Notes on an antibody Fv built against a Costars domain-containing protein

The binder in these notes covers a largely helical surface of its target, where charged side chains sit among greasy ones and a neighbouring loop adds exposed backbone. The target is a Costars domain-containing protein from Rhizoctonia solani, and the sequence used may be one domain of it. Every structure and binding effect described here was computed, not measured, and only experiments could confirm them.

Target sequence: MVNTEKEVELLKKEIKRLGEKPPAGQPGIAVVKFGKLVLDERVNNTFEALNNTLRSAKRKGVLTFQGEMLLQGAHNNVDVVLLQDESNEQ

Starting antibody, heavy chain (HC) and light chain (LC), each numbered sequentially: VH: QVQLVQSGAEVKKPGSSVKVSCKAFGGSFNLKSTSWVRQAPGQGLEWMGRIVHFYGLANYAQKFQGRVTLIADKSTNTAYMELSSLRSEDTAVYYCAGYFRRGSLVGKHIWGQGTMVTVSS VL: DIQMTQSPSSLSASVGDRVTITCRASQGIDKDLAWYQQKPEKAPKSLIYAADNLESGVPSRFSGSGSGTDFTLTISSLQPEDFATYYCQQYSSSPYTFGGGTKVEIK

The two are predicted to dock like this:
């Protein structure tokens, strides 16, 4: 089993790499479409279960997205918004 | 051992469609994504598109957008590539290339043996 | 689209030679680069992923290096079975383009 905390830290890096600055007046450090994360080769190779890592990160307040599950291509236009860039451990 | 086995060679008329299968034999490894690559006689490799199996989400090279459809059938561990409106320029060997993984183990990149598709009058 | 320029397009070398093949991306791709070997009438075989990671079962005489735009595949001591065409491919941005290939022949 891959360490979920390690996967959350890796996910922050990928969202910054693939994402863009939020529009003015919107919260967050970076925003990226769920579909863009899913389709990215590095993301696909890095995360055992991307949707589980996303849900874990949302639960910890690291990022947010609308809805409860990211399981299908129909969710490809859902925004994933990175809220925290600092490690939770230190 | 992980392996990808493709369907047999096809001869097609212009204007028709072809559907190439790519069946995964992975033991305990799961096929996470499949890329499709073609090679015309005497030419280099050309990326056509890729499908992420769990989400059923694909993207395509713009050149093939509207003519190619990628499908993943998780129940049979089989990926499919369908190319429509065939023309003589589509004559090529079509390869599937897959990424297999089991949990946290390092993944494996495996190619199928190729499927020759000949488009002629 | 990111263009991948391989050089040389072909080379002749002797068994035991050190062979170097280069691949240049038209824009930065970090380390999102793979190398493939293809022998005549055979499917490609994956050699290297992430610029410098050897695929399982690939002989240690193969190595990759580079980051950003400039990448190198090296065969430290060429063997008879290494005569093939080698391709690079970027997977940083769709479409995941290939280089034009480098044919390695025995002198």

In the starting model, HC R50 formed a salt bridge with target E41, while HC V52, Y55 and L57 lay against a greasy patch that included target V38 and L39. HC K32 and R101 hydrogen-bonded to target backbone near N45 to E48. On the light chain, D30 and D32 paired with target R42, and Y91 and Y96 rested on target E41.

The first mutant carried HC R50Y + LC S92T. R50, in CDR-H2, held target E41 by charge and hydrogen-bonded to the backbone of target L39; S92, in CDR-L3, only grazed target D40. The pair was predicted to be very harmful, and the model could not place either new side chain reliably. Tyrosine cannot replace the salt bridge, which may be part of the reason. The starting design stayed the best design so far.

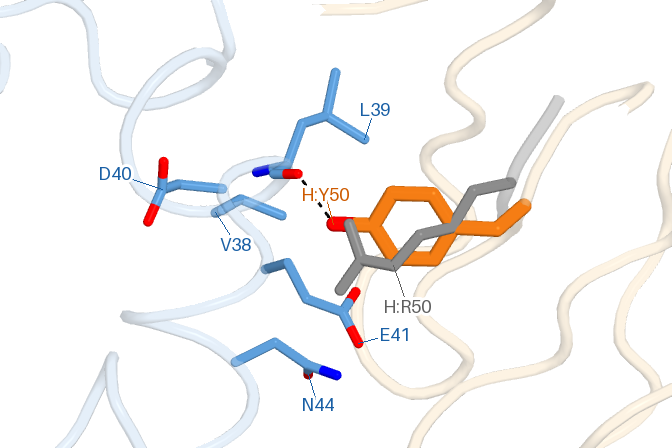
Close-up of HC R50Y, with the old side chain in gray, the new one in orange and target residues V38, L39, D40, E41 and N44 in blue. Each close-up shows one of several predicted models, with close polar atoms joined by dashes; a bond that most other predictions lack is treated as absent in the text.

Next came HC R50Y alone, removing the same contacts with target E41 and L39. Computed binding again went down by a wide margin, with no dependable position for Y50. This mutation was therefore damaging by itself in this background, probably through the lost positive charge opposite E41. R50 was kept.

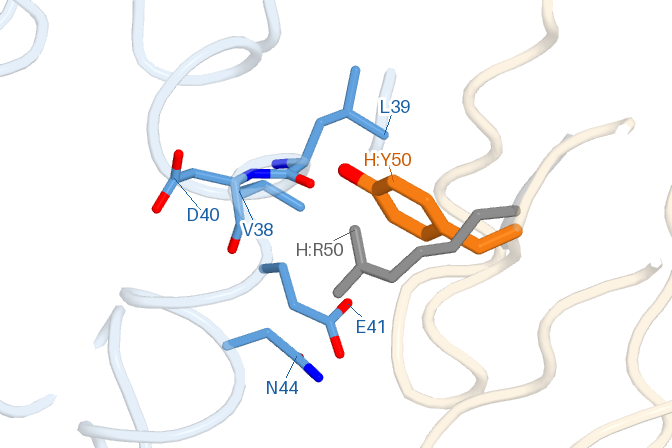
HC R50Y laid onto the earlier design's pose, with target residues V38, L39, D40, E41 and N44.

A third mutant combined HC K32I + HC R101A. K32, in CDR-H1, hydrogen-bonded to the backbone of target F47 and E48, and R101, in CDR-H3, to that of target N45. The double mutant was a far poorer predicted binder, its new contacts unresolved. Neither isoleucine nor alanine has a side chain that can hydrogen-bond, a likely factor, though the two losses cannot be separated. Both were dropped.

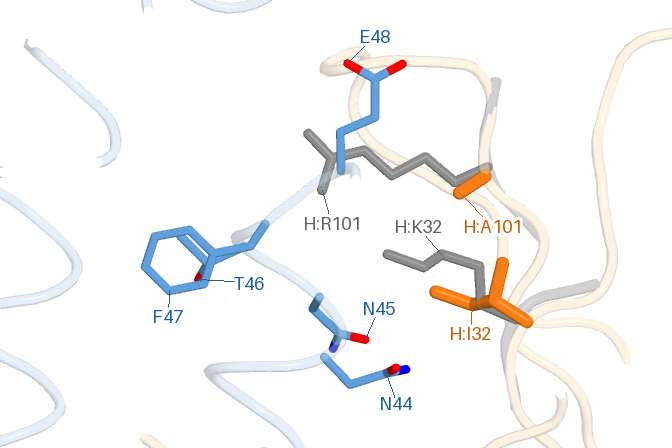
HC K32I and HC R101A laid onto the earlier design's pose, with target residues N44, N45, T46, F47 and E48.

HC Y55V + HC A58Y followed, both in CDR-H2. Y55 lay against target F34, V38 and L71 and hydrogen-bonded to the backbone of N51 and G73; A58 made only slight contact with target L39. Computed binding went down, plainly but less drastically than before, and the modelled interface was too uncertain to read. Valine lacks the tyrosine's ring and hydroxyl, which may have mattered, but A58Y could share the blame. The best design so far was unchanged.

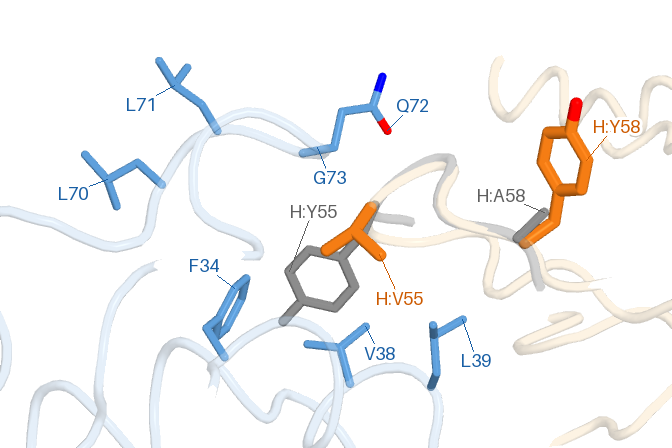
Close-up of HC Y55V and HC A58Y, with target residues F34, V38, L39, L70, L71, Q72 and G73.

HC R50Y returned, this time as HC R50Y + HC L57N. R50 still held target E41 and the backbone of L39, while L57 packed against target G35, V38, L39 and N76. This mutant was a better predicted binder and became the best design so far. The antibody shifted on the target: Y50 now packed against E41, and N57 hydrogen-bonded to the backbone of L39. HC S33 gained contacts with E41 and N45, while K32 lost its bonds to F47 and E48. Polar N57 may make up for the L39 bond that R50 had supplied; L57N was not tried alone.

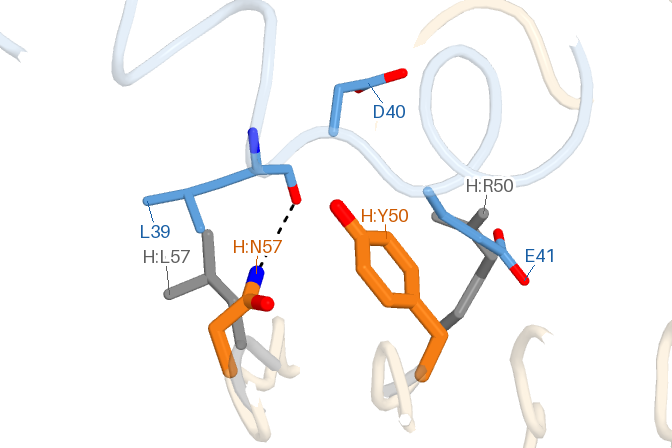
HC L57N and HC R50Y, with the old binder laid onto the new pose and target residues L39, D40 and E41 shown.

From this new base, HC G103R + LC D32L was tested. G103, in CDR-H3, was barely in contact with target E48, whereas D32, in CDR-L1, now formed salt bridges with both target K13 and R42. The mutant was predicted to be severely harmful, with neither replacement settling convincingly. Leucine carries no charge to offer those two basic residues, a plausible cause, but G103R was not separated from it. Neither was carried forward.

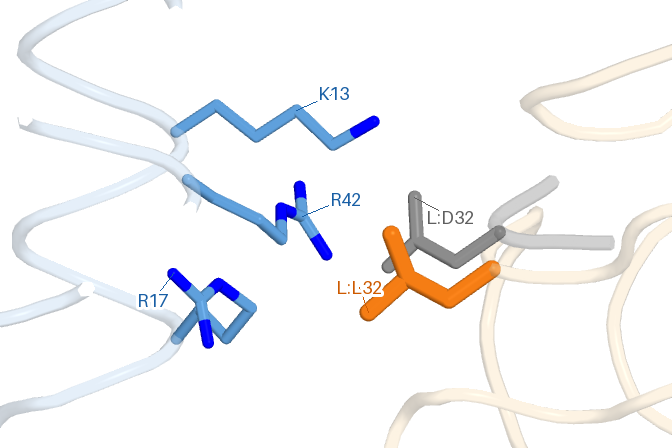
LC D32L laid onto the earlier design's pose, with target residues K13, R17 and R42.

HC V52K + HC R101K put two lysines into the heavy chain. V52 was packed against target E41 and N44, and R101 hydrogen-bonded to the backbone of target N45 and T46. Computed binding fell sharply, without a reliable view of either lysine. The contacts do not explain this well: K101 keeps the positive charge, and K52 would add one near acidic E41. V52 and R101 stayed.

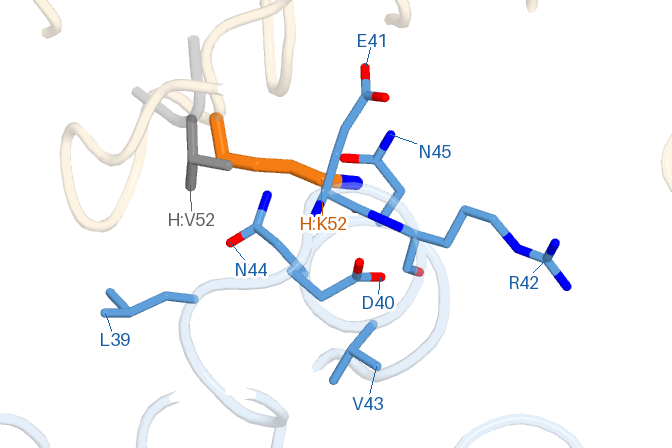
HC V52K laid onto the earlier design's pose, with target residues L39, D40, E41, R42, V43, N44 and N45.

The next mutant carried HC Y55N alone. In the shifted pose, Y55 packed against target V38, L39 and Q72. The mutation was predicted to be strongly harmful, and N55 had no trustworthy placement. Asparagine is smaller and more polar, so it probably covers greasy V38 and L39 poorly. Y55 was retained.

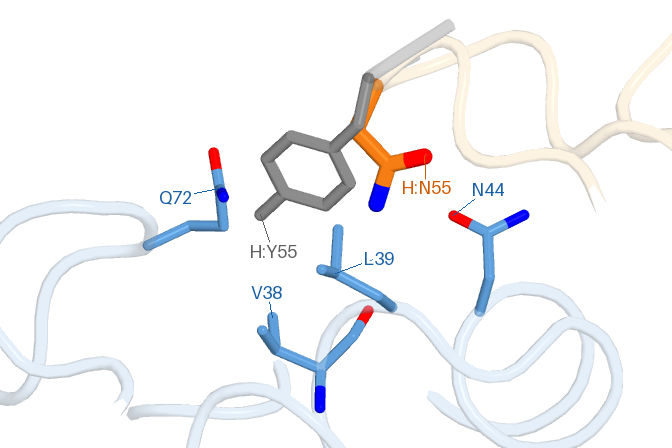
HC Y55N laid onto the earlier design's pose, with target residues V38, L39, N44 and Q72.

HC Y99F removed one hydroxyl from CDR-H3, where Y99 packed against target N45. It was predicted to be harmless, leaving binding about level. F99 kept the packing on N45, although LC Y91 no longer packed against target R42. The ring, rather than the hydroxyl, seems to do the work here. With no gain, Y99 remained.

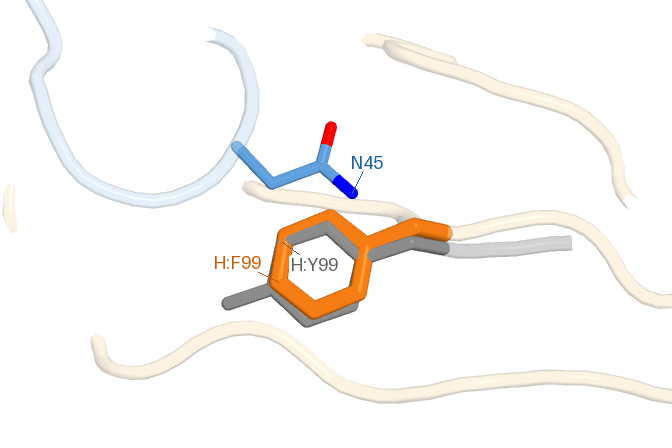
Close-up of HC Y99F, with target residue N45.

HC Y50T + LC Y91F touched both chains. Y50 packed against target E41; Y91, in CDR-L3, lay on target R42 and hydrogen-bonded to it through its own backbone. The pair was a much poorer predicted binder, and its contacts could not be modelled with confidence. Threonine has no ring to lay on E41, which may contribute, but the mutations were not separated. Both were rejected.

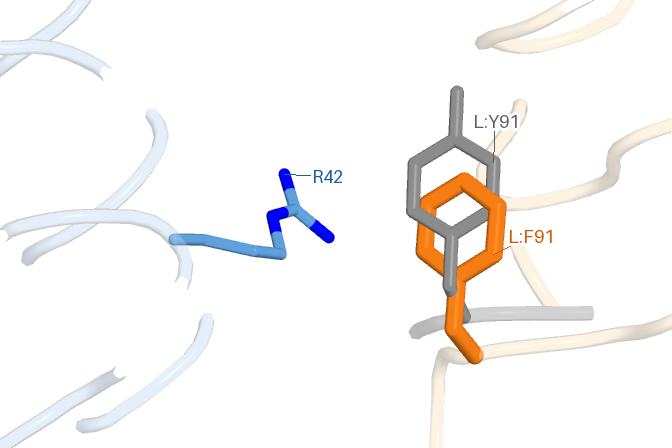
LC Y91F laid onto the earlier design's pose, with target residue R42.

LC Y91W + LC Y96L changed two CDR-L3 tyrosines. Y91 held target R42 as before, while Y96 now made only marginal contact with target E41. Computed binding went down heavily, and neither new residue was placed securely. Tryptophan's extra bulk might crowd the site near R42, but Y96L could equally be responsible. The best design so far kept both tyrosines.

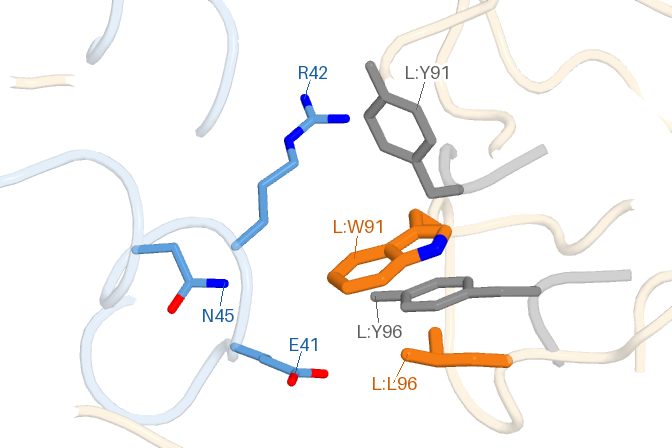
Close-up of LC Y91W and LC Y96L, with target residues E41, R42 and N45.

HC Y55F + LC Y96F took a hydroxyl from each of two tyrosines. Y55 packed against target V38, L39 and Q72; Y96 sat at the edge of target E41. The mutant was predicted to be very harmful, with no dependable contacts to inspect. Each change removes only a polar group, and the earlier contacts do not show why the effect was so large. Neither was kept.

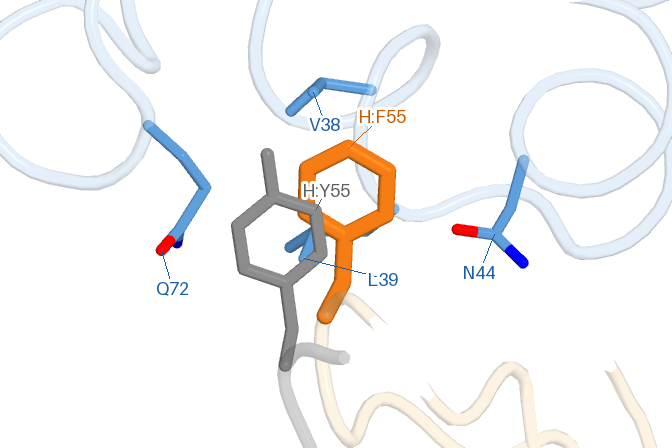
HC Y55F laid onto the earlier design's pose, with target residues V38, L39, N44 and Q72.

With HC Y55G + LC S92T, the same Y55 packing on target V38, L39 and Q72 was at stake, along with a hydrogen bond from the S92 backbone to target R17. Predicted binding was far worse, and the new interface was not resolved. Glycine has no side chain to cover V38 and L39, the likelier weakness, though the pair leaves this unproven. Both were set aside.

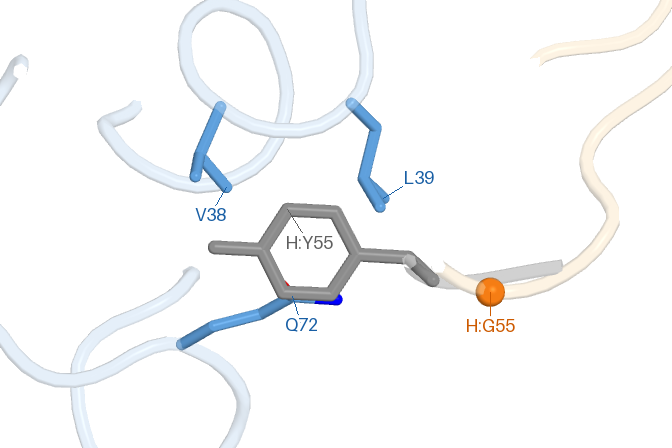
Close-up of HC Y55G, with target residues V38, L39 and Q72.

LC Y91N was then made alone. Y91 packed its side chain on target R42 and hydrogen-bonded to it through its backbone. This was a better predicted binder and replaced the best design so far. N91 kept the backbone hydrogen bond but lost the packing. The smaller side chain may simply fit more easily, though the contacts do not show where the gain came from.

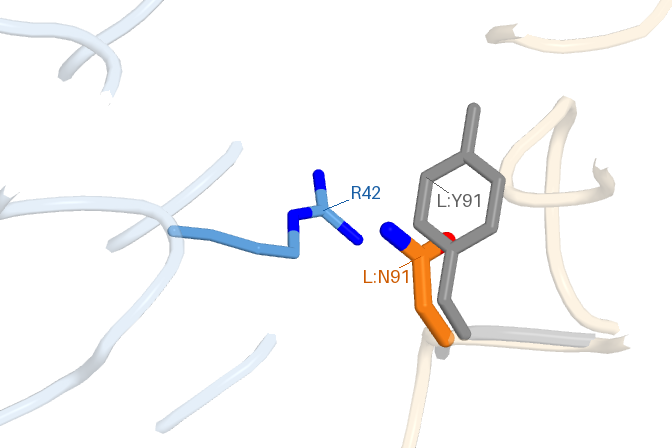
Close-up of LC Y91N, with target residue R42.

HC Y55F was tested by itself on this new background, where Y55 still packed against target V38, L39 and Q72. Computed binding stayed about level, so the mutation was predicted to be harmless. F55 kept all three contacts, while HC Y50 lost a hydrogen bond to the backbone of target E41. An aromatic ring appears sufficient at 55. Y55 was retained.

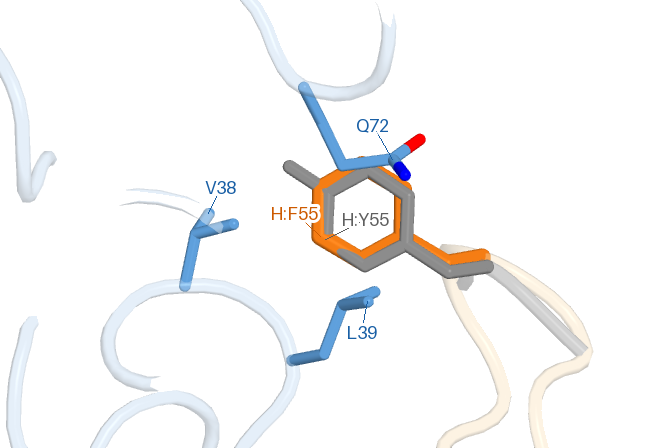
Close-up of HC Y55F, with target residues V38, L39 and Q72.

HC G103S + LC S92T was built on the N91 design. G103 made only slight contact with target E48, and the S92 backbone hydrogen-bonded to target R17. The double mutant was predicted to be helpful and became the best design so far. S103 still only skimmed E48, and T92 kept the backbone bond to R17. The new contacts came from HC L105, now packed against target K6 and L10. Losing glycine's flexibility might steady that loop, but the two mutations cannot be credited separately.

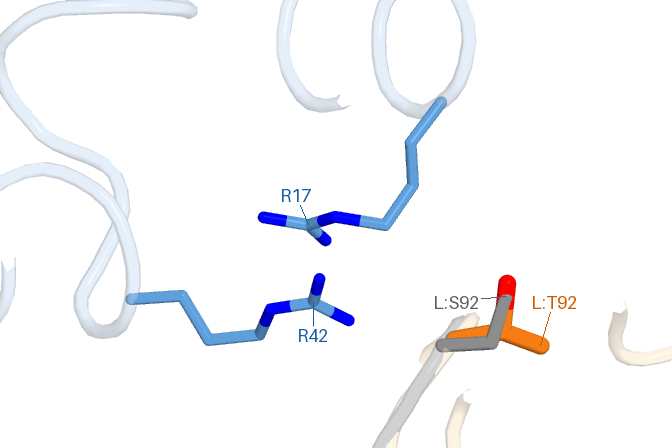
Close-up of LC S92T, with target residues R17 and R42.

That mutant was the best overall, and is predicted to bind far better than the starting antibody. It carries HC R50Y, L57N and G103S with LC Y91N and S92T.

Final sequence: VH: QVQLVQSGAEVKKPGSSVKVSCKAFGGSFNLKSTSWVRQAPGQGLEWMGYIVHFYGNANYAQKFQGRVTLIADKSTNTAYMELSSLRSEDTAVYYCAGYFRRSSLVGKHIWGQGTMVTVSS VL: DIQMTQSPSSLSASVGDRVTITCRASQGIDKDLAWYQQKPEKAPKSLIYAADNLESGVPSRFSGSGSGTDFTLTISSLQPEDFATYYCQQNTSSPYTFGGGTKVEIK

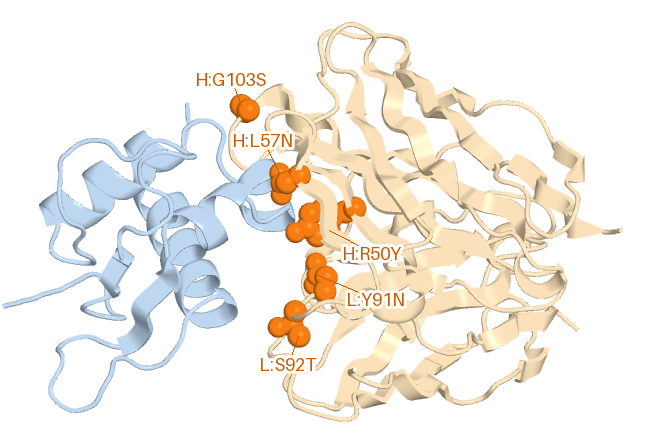
The whole final complex, with the target in pale blue, the binder in pale orange and the side chains that differ from the start as orange spheres.

Taken together, the predictions favor a binder that meets this target's mixed surface piece by piece. At HC 55, they favor an aromatic ring over target V38 and L39: phenylalanine alone was tolerated, while asparagine alone was not, and glycine and valine failed in pairs. HC 99 likewise accepts tyrosine or phenylalanine against N45. HC 50 and 57 should be chosen together, since Y50 failed alone but succeeded beside N57, which reaches the backbone of L39. Acidic side chains at LC 30 and 32 suit target K13 and R42, and the failure of the pair containing D32L is consistent with that. HC R101 is best kept for its bonds to target backbone, though both its replacements were tested only in pairs. At LC 91, small, polar asparagine was favored, while phenylalanine and tryptophan appeared only in failed pairs. HC L105 offers a greasy contact for L10 beside K6. What to avoid most clearly is Y50 without N57, or a small polar residue at HC 55; lysine at HC 52, arginine at HC 103 and changes at LC Y96 also look risky, but each was seen only in combination.